# Tuning an antibody Fv against Bacteroidota ClpS

The starting design is an antibody Fv set against a loop and the neighbouring helices of the ATP-dependent Clp protease adaptor ClpS from Bacteroidota. All structures and binding changes here are computed, and none is confirmed by measurement.

Target: MFIDQKTEGEVREEVISTTKDIKDLILFNDDVHTFDFVIKSLMRICSHSAEQAEQSAYIVHNNGKCTVKHGEVSKIKPMCKALTDQGLTAEVK

Starting Fv: VH: EVQLVESGGVLVKPGGSLKLSCAASGFTFSKYNMSWVRQTPEKRLEWVATIFPDGSSTYYTDDVKGRFTVSRDNARNNLFLQMSHLRSEDTGIYYCSRQRKYWSLDFWGRGTTLTVSS VL: DIQMTQSPTSLSVSVGETVTITCRISENILDALAWYQQKEGKSPQLLVYAASKLADGVPSRFSGSGSGTQYSLKINSLQSEDFGNYYCQHIFTELPTFGGGTKVEIK

HC and LC mark the binder's heavy and light chains, numbered sequentially along each. Residues without either label belong to the target.

HC Asn33, Phe52 and Pro53 gather around Val32 in the target loop. The helical residue Phe35 is surrounded by HC Trp103 and LC Leu30, Ala32 and Phe92. Nearby, LC Asp31 hydrogen-bonds to Tyr58, and LC Glu94 to Thr34.

## CDR-L1 and CDR-H3 on the helical face

With LC A32Y, the variant is predicted to bind far worse than the start. LC Ala32 lies against Phe35, and with tyrosine there the model finds no reliable placement for the Fv. The space probably fits a methyl group but not a ring.

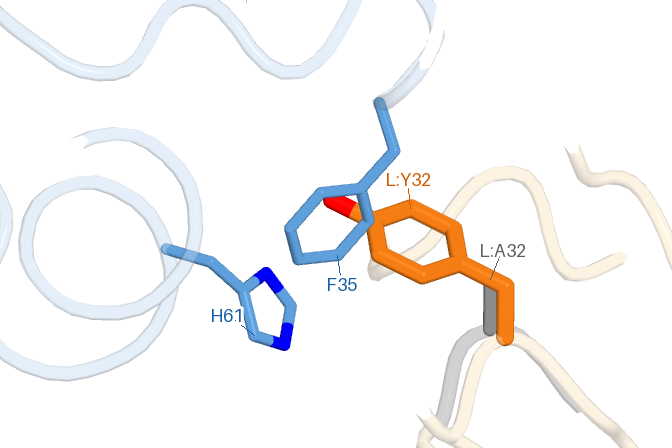
LC A32Y is overlaid on the earlier pose near target Phe35 and His61, with the old side chain gray, the new one orange and target residues blue. These views use one predicted model apiece and draw its polar contacts as dashes; a bond that most other predictions lack is treated as absent in the text.

LC D31Q is favored by the calculation and becomes the running best. Glutamine gives up the aspartate's hydrogen bond and only grazes Tyr58, while LC Leu30 slips off Phe35. However, LC Lys53 gains a hydrogen bond to Asn62. That bond, or shedding a negative charge beside an acidic target surface, may outweigh the losses.

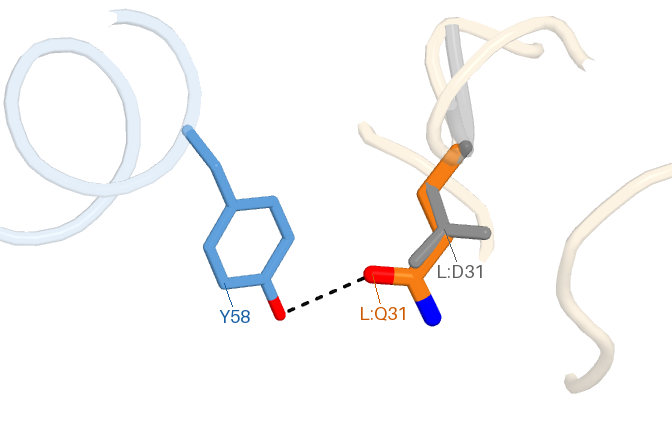
LC D31Q is shown beside target Tyr58.

After HC Y102L, the modelled interface improves, and this substitution is kept too. The tyrosine in CDR-H3 rests on His61 and hydrogen-bonds to its backbone, whereas leucine contacts both His61 and Phe35. LC Leu30 also returns to Phe35, and LC Lys53 adds a hydrogen bond to His61. A compact hydrophobic side chain seems to let this patch close up.

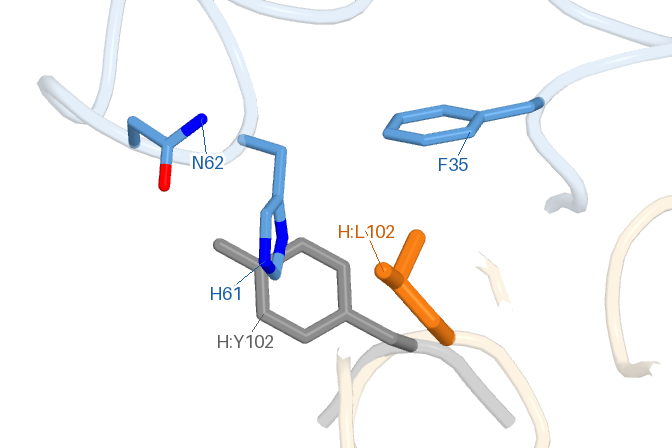
HC Y102L is shown with target Phe35, His61 and Asn62.

LC L30D makes the Fv much less likely to bind, by the model. The leucine touches Phe35 and Glu54, and the aspartate variant has no dependable docked structure. A carboxylate would plausibly both spoil the nonpolar contact and repel Glu54.

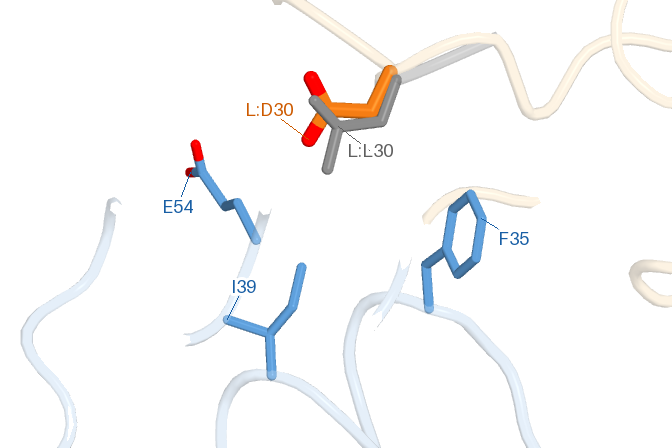
LC L30D is overlaid on the earlier pose near target Phe35, Ile39 and Glu54.

LC L30I leaves predicted binding about the same, so leucine stays. Isoleucine keeps both contacts, although the bond from LC Lys53 to His61 drops out. Hydrophobic character appears to matter more here than branching.

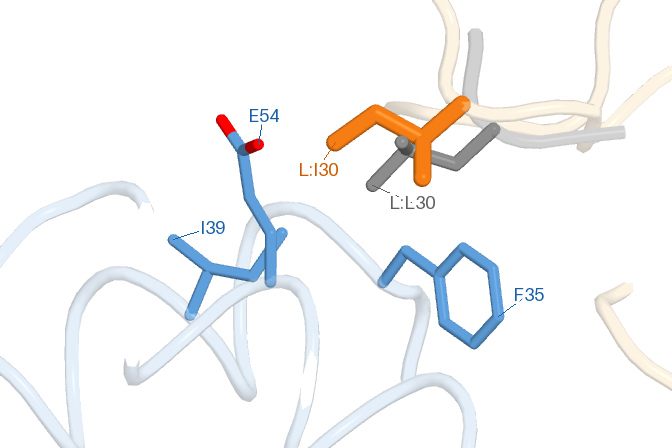
LC L30I is shown with target Phe35, Ile39 and Glu54.

The calculation disfavors HC L102F. Phenylalanine holds His61 but loses Phe35, and LC Lys53 loses its bonds to His61 and Asn62. HC Trp103 picks up packing on Val32, apparently too little to compensate. As with the original tyrosine, a ring seems a poorer fit than leucine.

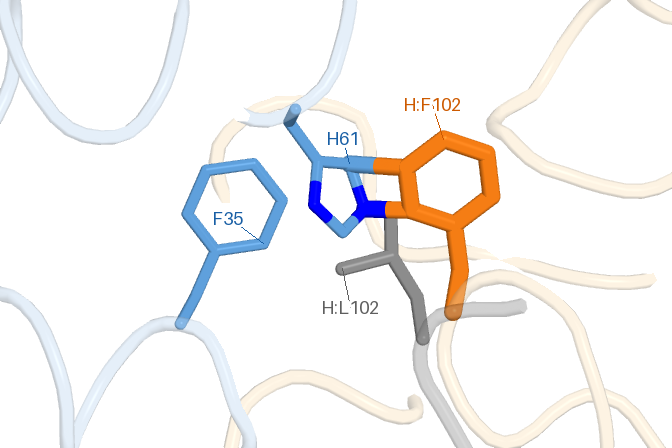
HC L102F is shown with target Phe35 and His61.

## CDR-H3 and CDR-L3 where loop meets helix

With HC R100P, the modelled interface deteriorates sharply. The arginine leans on target Asp31, while proline makes no lasting contact. HC Leu102 also leaves Phe35 and His61, and HC Trp103 loses the hydrogen bond it makes to the Val32 backbone in the running best. Such spreading damage suggests that proline's constrained backbone reshapes CDR-H3.

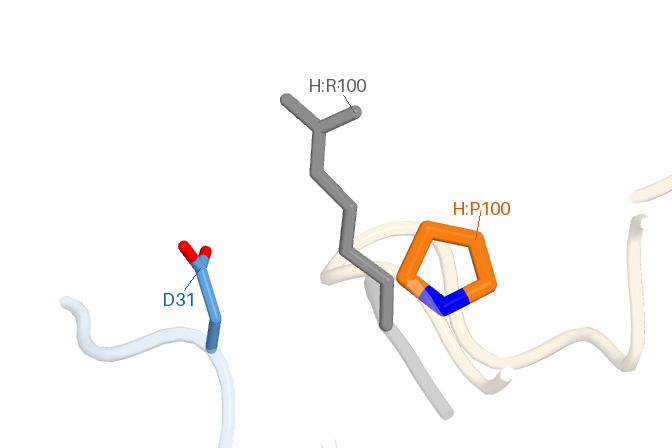
HC R100P is shown near target Asp31.

Combining HC L102Y with LC F92Y gives a variant predicted to bind far worse. HC Tyr102 actually makes additional contacts, including hydrogen bonds to Asn29 and the His61 backbone. LC Tyr92 keeps the phenylalanine's packing on Phe35, Asp36 and Ile39 but loses a backbone hydrogen bond to Thr34, and LC Lys53 lets go of His61. Undoing the earlier leucine gain probably contributes, though the contacts hardly explain so large a drop and the effect of LC Tyr92 is not isolated.

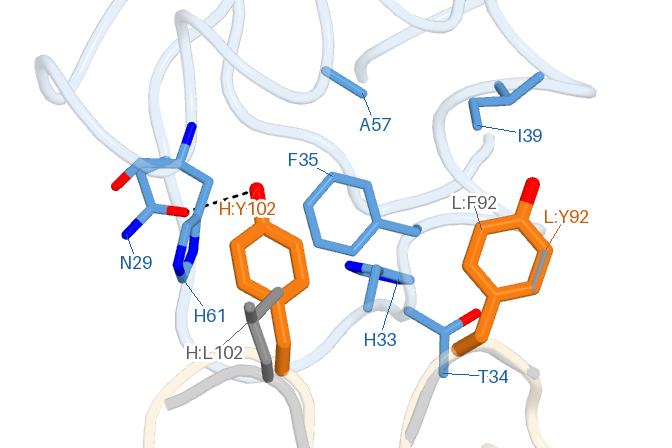
LC F92Y and HC L102Y are shown with target Asn29, His33, Thr34, Phe35, Ile39, Ala57 and His61.

HC R100T together with LC I91T is more likely to bind, by the model, and the pair joins the running best. HC Thr100 only brushes target Asp31, and LC position 91 stays at the fringe of Thr34. These contacts do not explain the gain, and neither substitution can be credited alone. Arginine is evidently dispensable here, which supports a backbone explanation for the proline result.

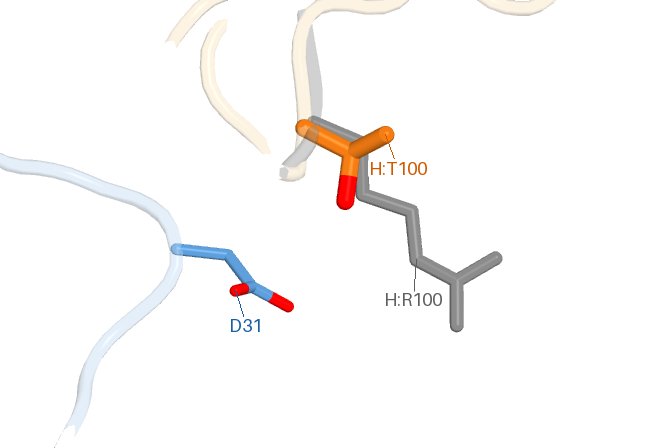
HC R100T is shown near target Asp31.

HC W103E is strongly disfavored by the calculation. In the running best, the tryptophan sits on Thr34 and hydrogen-bonds to the Val32 backbone. Glutamate keeps the Thr34 contact but loses the bond. It lacks the indole's NH donor and brings negative charge toward an already acidic region, and both probably hurt.

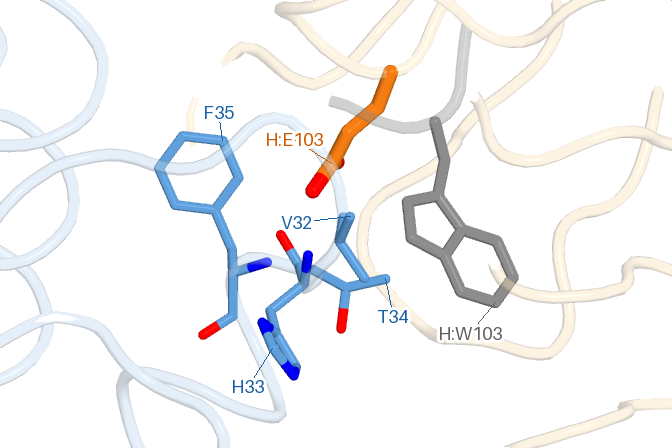
HC W103E is shown with target Val32, His33, Thr34 and Phe35.

For HC P53R with LC F92W, predicted binding is far worse. The proline contacts Val32, and the phenylalanine covers Phe35, Asp36 and Ile39. With both replaced by larger residues, the model cannot settle on a convincing complex. Crowding at either site could be responsible.

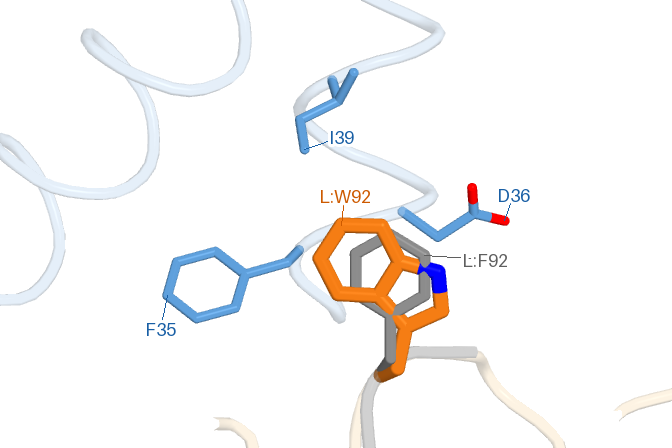
LC F92W, one of the variant's two substitutions, is shown with target Phe35, Asp36 and Ile39.

HC L102I leaves the modelled interface essentially unchanged, and leucine is retained. Isoleucine bridges Phe35 and His61 in the same way, reinforcing the apparent preference for a medium aliphatic side chain.

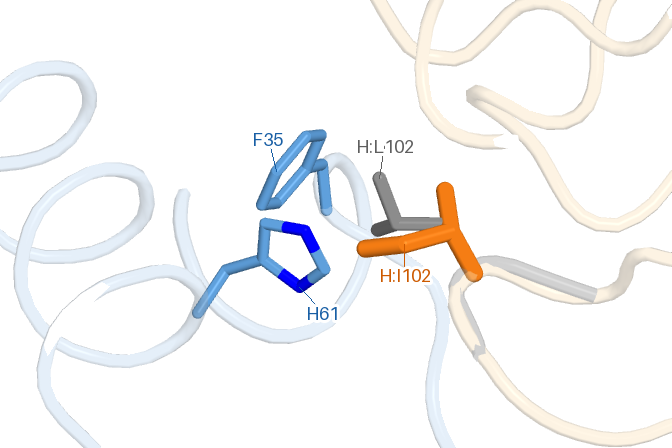
HC L102I is shown with target Phe35 and His61.

## The contacts around target Val32 and Thr34

The LC E94D variant is predicted to bind worse. Glutamate packs against Thr34 and hydrogen-bonds to it, despite lying near the like-charged Asp36. Aspartate, one methylene shorter, scarcely reaches Thr34. Since the charge is the same, reach is the likely issue.

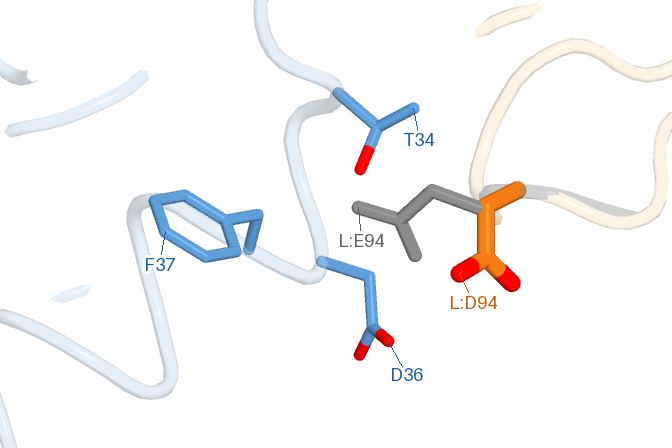
LC E94D is shown with target Thr34, Asp36 and Phe37.

When HC F52S is paired with LC F92L, the modelled interface deteriorates. Serine abandons the packing on Val32 and His33. LC Leu92 keeps the backbone bond to Asp36 and adds one to Thr34, but no longer covers Phe35, Asp36 or Ile39. LC Ala32 also loses Phe35. A new salt bridge from HC Lys101 to target Asp31 does not appear to repay the lost packing, though the cost cannot be divided between the substitutions.

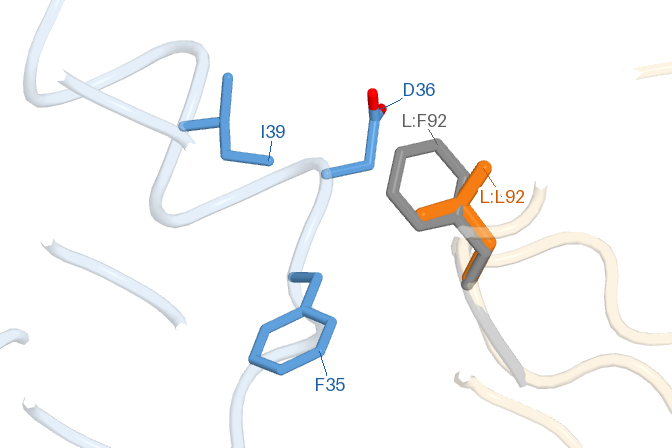
LC F92L, one of the variant's two substitutions, is shown with target Phe35, Asp36 and Ile39.

HC W103L is less likely to bind, by the model. Leucine touches Val32 and Thr34 but cannot donate the hydrogen bond to the Val32 backbone. The penalty is smaller than with glutamate, suggesting that nonpolar contact replaces part of what tryptophan provides.

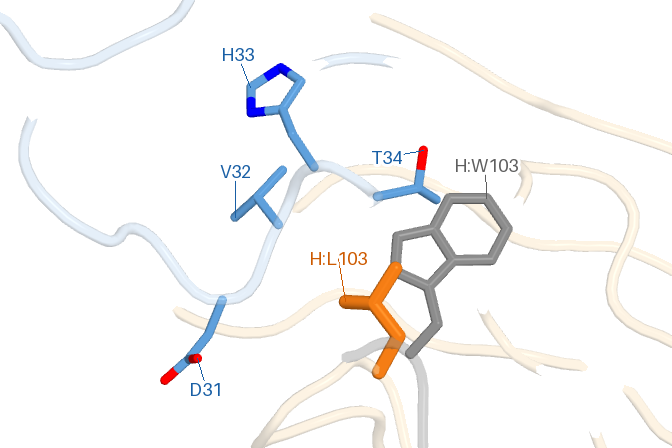
HC W103L is shown with target Asp31, Val32, His33 and Thr34.

## The resulting design

The best design overall carries HC R100T and Y102L with LC D31Q and I91T. It is predicted to bind far better than the start, with a confidently modelled interface.

Final Fv: VH: EVQLVESGGVLVKPGGSLKLSCAASGFTFSKYNMSWVRQTPEKRLEWVATIFPDGSSTYYTDDVKGRFTVSRDNARNNLFLQMSHLRSEDTGIYYCSRQTKLWSLDFWGRGTTLTVSS VL: DIQMTQSPTSLSVSVGETVTITCRISENILQALAWYQQKEGKSPQLLVYAASKLADGVPSRFSGSGSGTQYSLKINSLQSEDFGNYYCQHTFTELPTFGGGTKVEIK

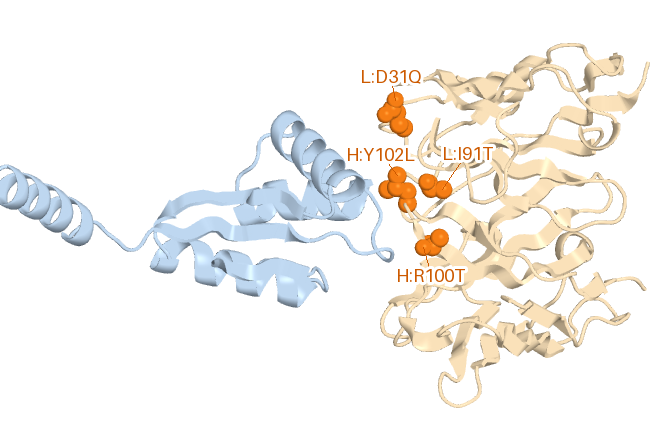
The whole final complex is shown with the target pale blue, the binder pale orange and the side chains that differ from the start as orange spheres.

## What this target wants from a binder

The predictions favor a snug nonpolar surround for Phe35: leucine or isoleucine at HC 102 and LC 30, and a small alanine at LC 32. Phenylalanine at LC 92 completes that patch and pairs its backbone with Asp36, although its replacements were tried only alongside other substitutions.

Along the target loop, they favor tryptophan at HC 103 for packing plus a hydrogen bond, and a side chain at LC 94 long enough to bond with Thr34, as glutamate does. HC Asn33, Phe52 and Pro53 hold Val32, while LC Lys53 bonds to His61 and Asn62, but none of these was varied alone. Glutamine is preferred to aspartate at LC 31, and the threonines at HC 100 and LC 91 are supported as a pair.

The calculations argue against acidic residues at LC 30 and HC 103, aromatic rings at LC 32 and HC 102, and proline at HC 100.